User: What chemical problem does this site on FAM136A, a protein from Dinophyceae, pose for a minibinder of 75 residues?

Target sequence: MEEEARKFTEKFEQLQSRITKCVLPVEKKMAQCTLDCYKDMSDDKVVHRCAESCQQGYQQISKKIQNELQSLQSSVQSCQQSVIQRLSPKMEEARGNTSAMNAVQTEFEEGARRCLKEAEPQLPQLEARIKKILSQA

Starting design: SRREERRRRLDELRAKVDAFQAEMDEVLELLDQMLESSPDDEELSKLIREFKRFILIFIPFNTFLFSLQISFFPL

This is the structural model for those sequences.
């Protein structure tokens, strides 16, 4: 069980590293958009509205990516809550009974492994959706 | 205005992260209550520690969310 959790975390951290590199071209575009607003500095209000317009476009990209990450996080959390809610009354019943506690431990390991198995294939799908969001920037 | 927008975006992200953390804190509190009701049960204590470790795998999600916000609003 511990090994599966460690592997999932490593895969997520590797995904994070790859996405961070894909963000750099989008950062460059936002910086260029902002810089272009200063080509005519005759009216400071126009310059500032132009720069704000640049930011608004890239804020929507950031929000879309955040929503994708939160969707996966919510899915994992829902699975975790299901395992605990099913097993908490069984842990209460198993107090002082070694055989019953071993059965609870087995059910926990199966439930936890299932949560990780359901989450793991979502990582490449999440990465693909985030990369598509970034490519449309 | 750029610093104001960055602060607003960071506040929005923190609110979402706080909501996720509050839900996980409720689960962790339930596990702590079970441990306190049977402090001498070593098998239960071990199982609760495994539950806590399993729950905390979502921490990297929060770290990535914050790093992403910084990436879009550099100083």
């Amino acid at each position: 069980m511990e090994e599966e959790a460690r592997k999932f975390t490593e895969k997520f951290e590797q995904l994070q590293s790859r996405i961070t590199k894909c963000v750099l071209p989008v950062e460059k575009k936002m910086a260029q958009c902002t810089l272009d607003c200063y080509k005519d500095m005759s009216d400071d209000k126009v310059v500032h509205r132009c720069a704000e317009s640049c930011q608004q476009g890239y804020q929507q990209i950031s929000k879309k990516i955040q929503n994708e990450l939160q969707s996966l996080q919510s899915s994992v959390q829902s699975c975790q809550q299901s395992v605990i809610q099913r097993l908490s009354p069984k842990m209460e019943e198993a107090r002082g009974n070694t055989s019953a506690m071993n059965a609870v431990q087995t059910e926990f390991e199966e439930g936890a492994r299932r949560c990780l198995k359901e989450a793991e294939p979502q990582l490449p799908q999440l990465e693909a959706r985030i990369k598509k969001i970034l490519s449309q920037a | 205005s750029r610093r104001e927008e960055r602060r607003r975006r960071l506040d929005e992200l923190r609110a979402k992260v706080d909501a996720f953390q509050a839900e996980m804190d409720e689960v962790l509190e339930l596990l702590d209550q079970m441990l306190e009701s049977s402090p001498d049960d070593e098998e239960l204590s071990k199982l609760i520690r495994e539950f806590k470790r399993f729950i905390l795998i979502f921490i990297p999600f929060n770290t990535f969310l914050f790093s992403l916000q910084i990436s879009f609003f550099p100083l």

Reply: The site is a long helical surface where hydrophobic side chains lie among many glutamines and some charged residues. A binder has to cover the greasy parts while accommodating their polar neighbors. The starting design lays its second helix along the target, from M91 and F108 past F12 to V23, with its first helix alongside. All structures and outcomes here are computed, with each mutation's effect inferred from a prediction rather than measured.

User: What does F51L do to the starting design?

Reply: It is predicted to be advantageous. In the binder's second helix, F51 packs against target I84, L87, M91 and F108, whereas leucine keeps only M91 and F108. Fewer contacts do not explain a gain, though an aliphatic side chain may fit more easily than a rigid ring. This becomes the working design, the baseline for the next step.

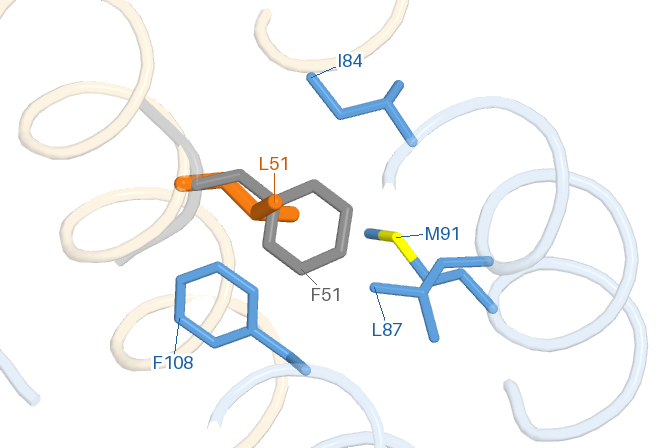
F51L beside target I84, L87, M91 and F108, with the old side chain gray, the new one orange and target residues blue. Here and below, any dashes link polar atoms that lie close in one sampled model; a bond that most other predictions lack is treated as absent in the text.

User: And F58M with L65F?

Reply: The predicted effect is positive, and both are carried forward. Methionine keeps position 58's contacts with target Q73 and V76 and adds Q80, while F65 covers target Q66, L69 and Q70 as leucine did. Flexibility may help M58 settle among the glutamines, but either mutation could be responsible.

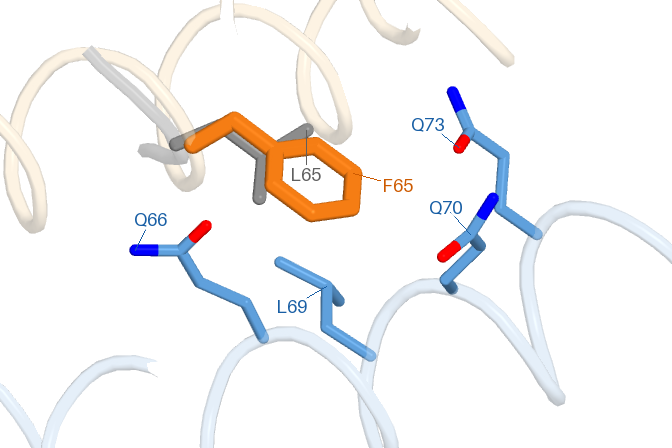
L65F with target Q66, L69, Q70 and Q73.

User: What about E50V plus L51F?

Reply: This pair is expected to hurt, so it is dropped. Valine removes a negative charge near target E109 and packs on M1, F108 and E109, but gives up a hydrogen bond to Q105. The restored binder F51 touches target I84 and F108 without M91. The loss fits the earlier preference for leucine, although valine may contribute.

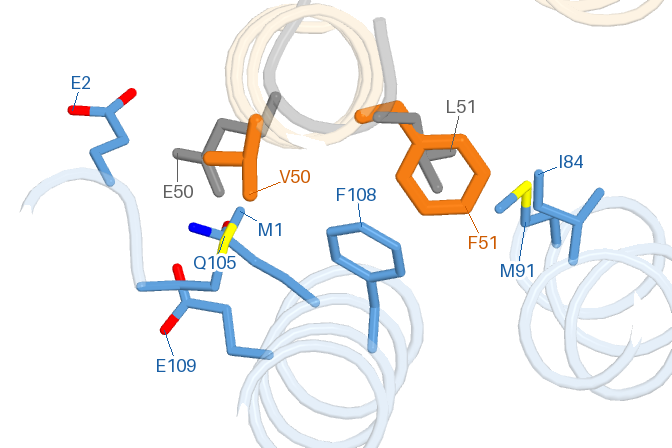
E50V and L51F amid target M1, E2, I84, M91, Q105, F108 and E109.

User: How do L51Y and F64H fare?

Reply: They are predicted to be severely damaging, and the binder docks differently. Y51 lies against target Q80 instead of M91 and F108. Binder F64 had covered target F12, L15, Q16, I19 and L69, while histidine finds no stable partner. Putting polar groups into two hydrophobic patches is a plausible cause.

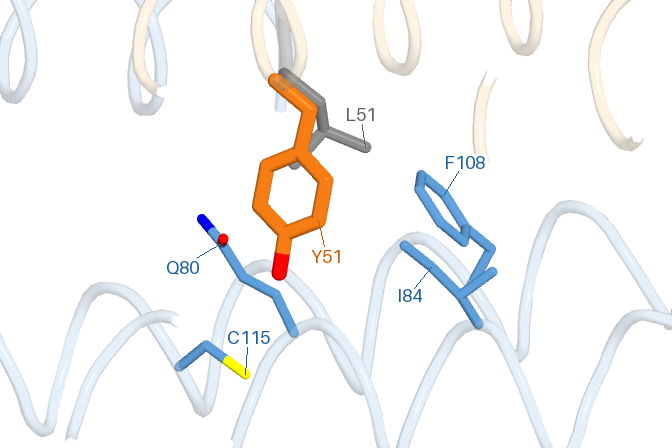
An overlay of L51Y near target Q80, I84, F108 and C115.

User: Suppose F64H is paired with M34A?

Reply: The predicted effect is strongly negative, with no reliable placement of the binder. Alanine removes most of the first-helix side chain that rested on target M91, and histidine replaces the hydrophobic ring beside target F12 and I19. F64H is common to this step and the previous one, which casts suspicion on it without isolating it.

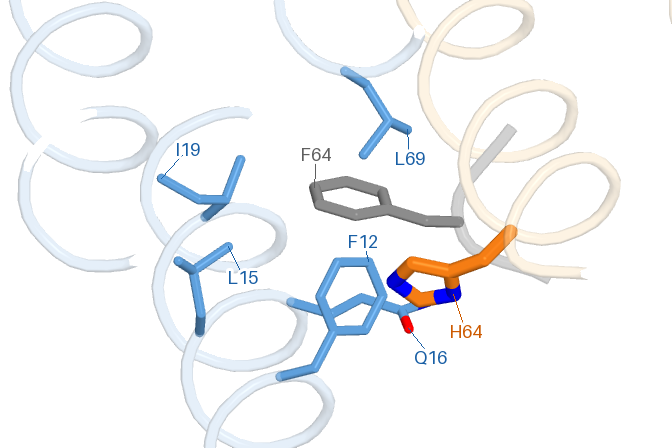
An overlay of F64H near target F12, L15, Q16, I19 and L69.

User: What happens with L47R alone?

Reply: It is expected to hurt badly. Binder L47 nestles among target M91, V104, Q105 and F108. Arginine instead hydrogen-bonds to target N102 and lies along Q105, and the binder shifts. This mostly hydrophobic pocket probably cannot accommodate a charge, and the new hydrogen bond does not compensate.

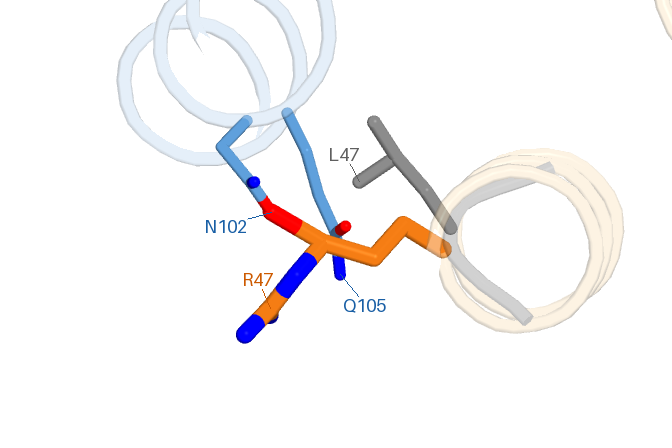
An overlay of L47R with target N102 and Q105.

User: And F20L with V27G, in the first helix?

Reply: Together they are predicted to be damaging. Binder F20 spans target Q70, Q73 and Q77, while leucine reaches only Q73. Glycine loses valine's contact with target I84 and generally destabilizes helices. Both reduce coverage, so either could account for the loss.

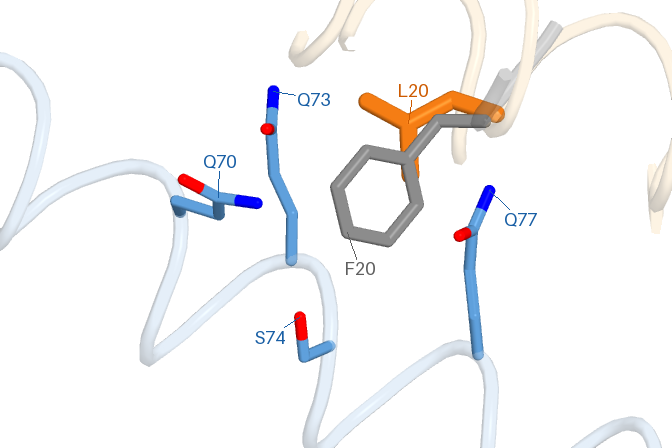
F20L beside target Q70, Q73, S74 and Q77.

User: What do E43Q and I57S do?

Reply: Their predicted effect is negative. Binder position 43 loses its contact with target M101. Binder I57 only grazes the target around F8 and V76, and serine ends up against E13 in a different binding arrangement. Such light original contacts do not readily explain so much movement.

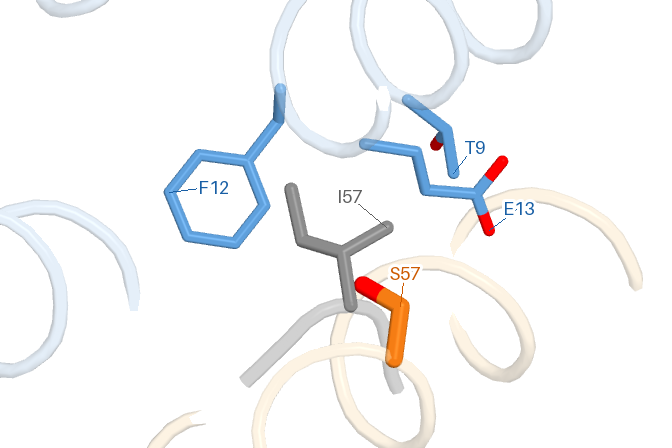
An overlay of I57S near target T9, F12 and E13.

User: How about L47I, F64Q and L68Q?

Reply: The trio is expected to hurt, and the binder sits differently. I47 meets target M101, N102 and Q105, away from V104 and F108. Q64 trades a hydrophobic patch for a hydrogen bond to target E13, and position 68 moves from target I65 to F12 and Q16. The glutamines may be too polar to hold this end in place.

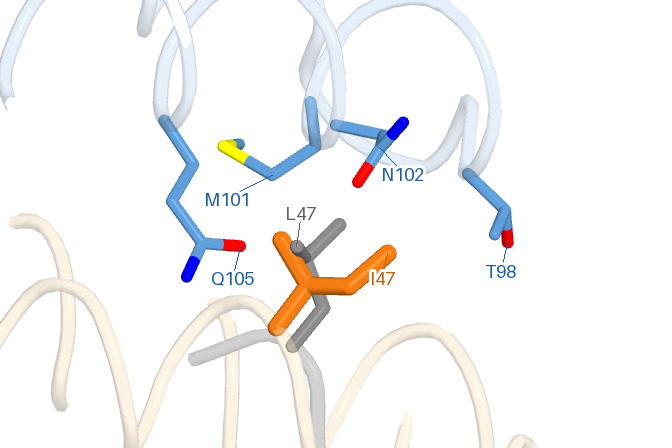
An overlay of L47I with target T98, M101, N102 and Q105.

User: What follows from R6N, L44I and I57Q?

Reply: A large negative effect is predicted, with a shift of the binder. N6 lacks arginine's hydrogen bond to target Q55. Position 44 slides from target M101 to G96, N97 and T98, and Q57 meets target E2. This is another loss involving a polar residue at 57, though the three effects cannot be separated.

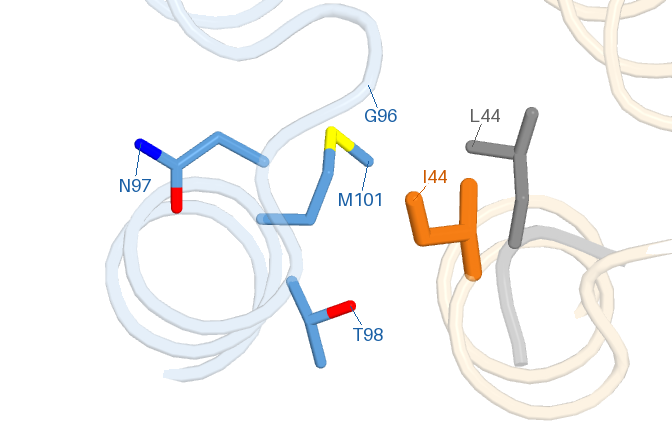
An overlay of L44I with target G96, N97, T98 and M101.

User: And L47Y with F61I?

Reply: These are predicted to be very damaging. Tyrosine still touches target M91, V104 and F108 but loses Q105. Binder F61 lies among target F8, F12, L69, L72 and Q73, of which isoleucine keeps only F12 and Q73. One pocket may be crowded and the other underfilled.

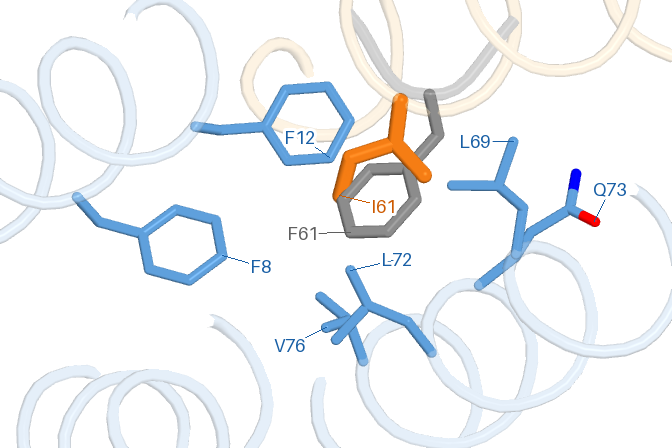
F61I among target F8, F12, L69, L72, Q73 and V76.

User: What about R2W and E50A?

Reply: They are expected to help, and both enter the working design. Binder R2 hardly reaches the target, whereas tryptophan lays its broad ring on E52, Q55 and Q56. Alanine loses the hydrogen bond to target Q105 but keeps F108 and removes the like charge near E109. Added packing, reduced repulsion or both could explain the gain.

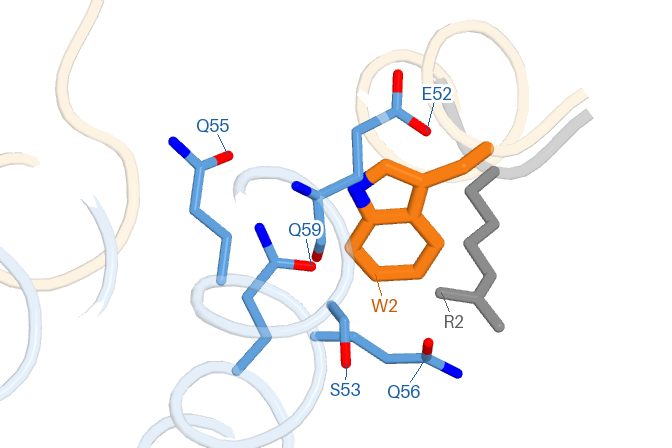
R2W beside target E52, S53, Q55, Q56 and Q59.

User: How do F64M and S67L turn out?

Reply: The predicted effect is sharply negative. The binder shifts, and M64 touches target F8, T9 and F12, losing L15, Q16, I19 and L69. Binder S67 only brushed target Q16 and T20, and leucine makes no lasting contact. Methionine is hydrophobic too, so the ring's shape may matter at 64, unless L67 causes the trouble.

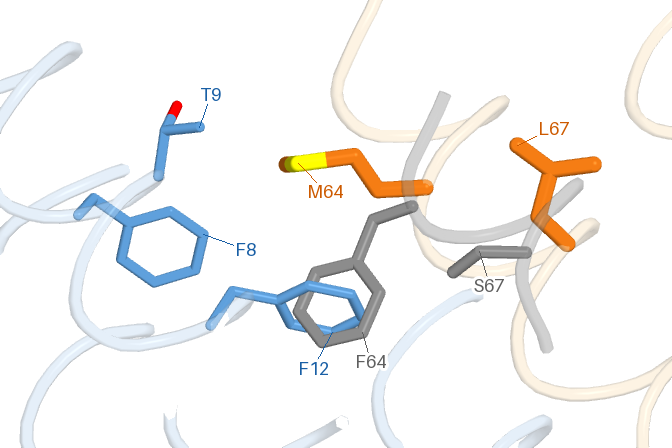
An overlay of F64M and S67L near target F8, T9 and F12.

User: And P60Y, F61M and F65S?

Reply: They are expected to hurt greatly, and the binder is displaced. Position 60 moves from target F12 to T9. M61 keeps target F8 and meets L116 but loses F12, L69, L72 and Q73, while S65 retains only target Q73. Disturbing three neighbors probably dismantles the packing around target F12 and L69.

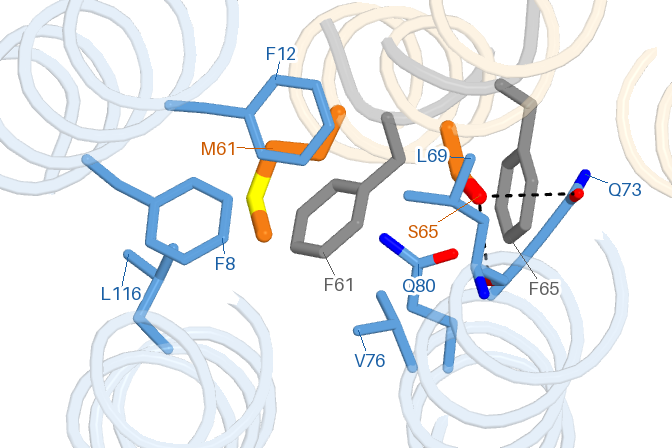
An overlay of F61M and F65S with target F8, F12, L69, Q73, V76, Q80 and L116.

User: What is the effect of W2Q with K16L?

Reply: The pair is predicted to be tolerated, with essentially no change, so the working design stays as it is. Glutamine replaces some of tryptophan's packing with hydrogen bonds to target Q56 and the S53 backbone. Leucine rests on target Q70, which lysine only skimmed. This polar edge may accept either packing or hydrogen bonding, or the two effects may cancel.

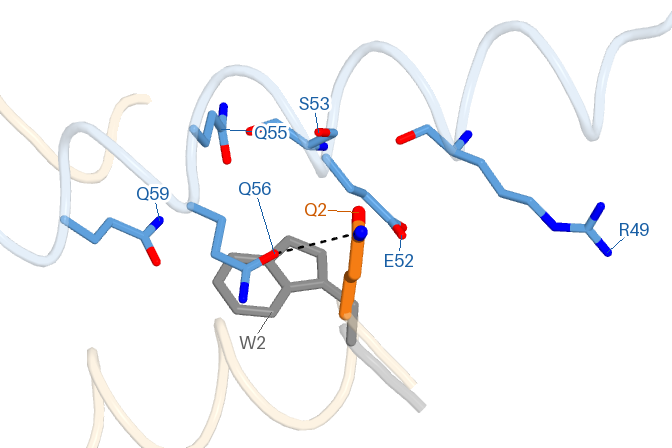
W2Q near target R49, E52, S53, Q55, Q56 and Q59.

User: What about R9M, N62Q and F65I?

Reply: This combination is predicted to be advantageous and is kept. M9 packs along target Q59, Q60 and K63, where arginine made little contact. Glutamine, one carbon longer than asparagine, reaches a hydrogen bond with target Q73. I65 loses Q73 but still covers target Q66, L69 and Q70. Better reach at 9 and 62 may contribute, and a ring appears unnecessary at 65.

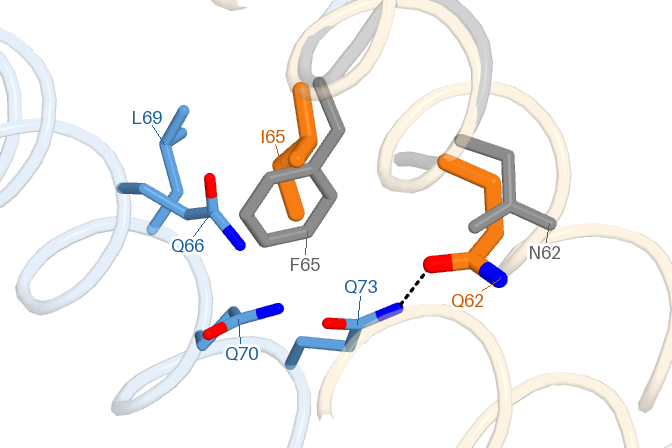
F65I and N62Q with target Q66, L69, Q70 and Q73.

User: And L51M with K52M?

Reply: The predicted effect is positive, so both join the working design. M51 keeps target M91 and F108 and adds I84 and L87. Phenylalanine also touched all four, which suggests that a flexible fit matters more than reach alone. Binder position 52 has no consistent target contact before or after, though an indirect contribution remains possible.

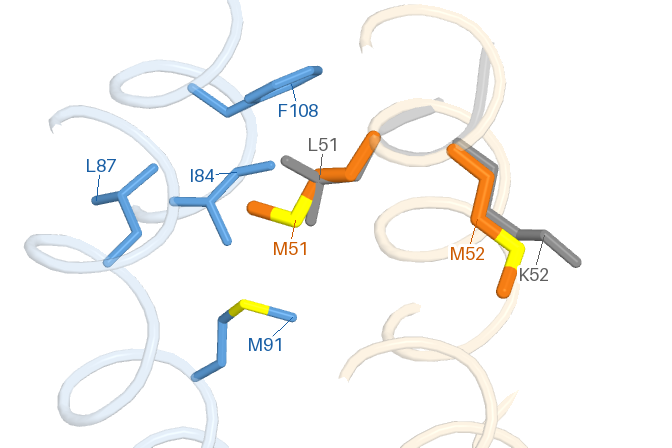
L51M and K52M near target I84, L87, M91 and F108.

User: How do L47F and S71K fare?

Reply: They are predicted to be highly damaging, leaving no trustworthy docked structure. Phenylalanine may be too bulky for leucine's place beside target V104 and F108. Binder S71 had hydrogen-bonded to target E27, and although lysine offers a complementary charge, it may be too long. Neither explanation is tested separately.

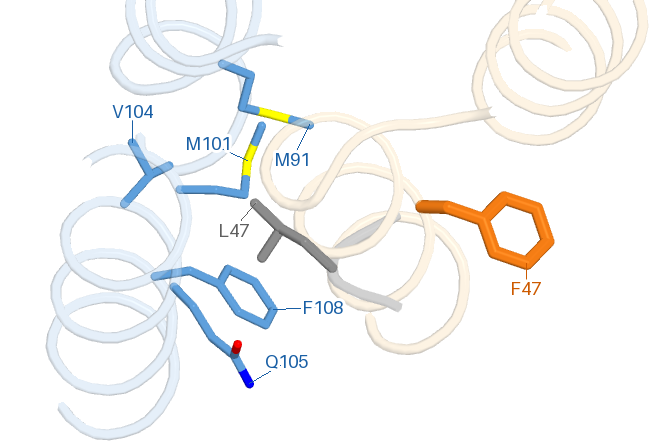
An overlay of L47F with target M91, M101, V104, Q105 and F108.

User: What does L68F do?

Reply: It is expected to hurt and is not kept. Binder L68 touches target I65, and phenylalanine adds V23 and Q66. Elsewhere, binder L13 and E23 lose hydrogen bonds to target Q66 and Q77. The larger ring may nudge the helices out of place, but the local contacts alone do not explain the loss.

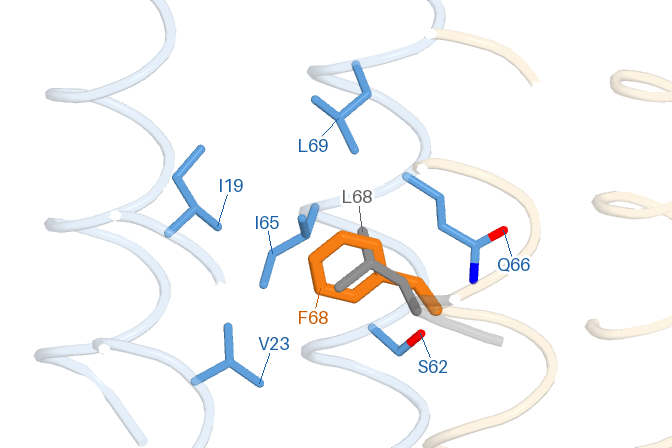
L68F among target I19, V23, S62, I65, Q66 and L69.

User: Which design comes out best overall?

Reply: The working design reached with L51M and K52M. It differs from the start by R2W, R9M, E50A, F51M, K52M, F58M, N62Q and L65I. Its interface is confidently modelled and predicted to be far better than the original.

Final design: SWREERRRMLDELRAKVDAFQAEMDEVLELLDQMLESSPDDEELSKLIRAMMRFILIMIPFQTFIFSLQISFFPL

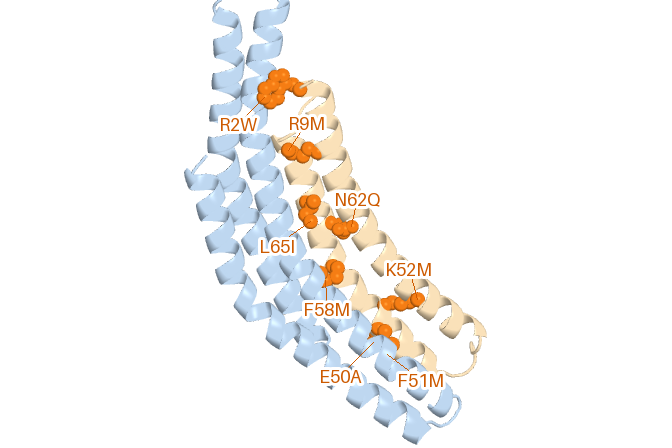
The whole final complex, with the target pale blue, the binder pale orange and side chains that differ from the start as orange spheres.

User: So what does this target want from a binder?

Reply: The predictions favor a second helix that fills two hydrophobic regions with closely fitted side chains. Around target M91 and F108, they favor leucine at binder position 47 and methionine or leucine at 51, with binder F54 packing nearby, though it is never varied. Around target F8, F12, I19 and L69, they favor phenylalanine at binder positions 61 and 64. Every step replacing either ring loses ground, although each includes other mutations.

Along the target's glutamines, the favored binder has F20, M9, M58, a hydrophobic residue at 65 and a hydrogen-bonding Q62. It also has alanine at 50, near target E109, and keeps S71 against target E27. These preferences come from combined changes and are less certain. Binder position 2 appears to accept tryptophan or glutamine.

The clearest things to avoid in the binder are arginine at 47 and phenylalanine at 51 or 68, each judged by a single mutation. Rings at 47, polar residues at 57 or 64, and trimming the first helix's hydrophobic side chains also accompany predicted losses. Throughout, the predictions favor a fit that keeps both regions seated over one that merely adds contacts.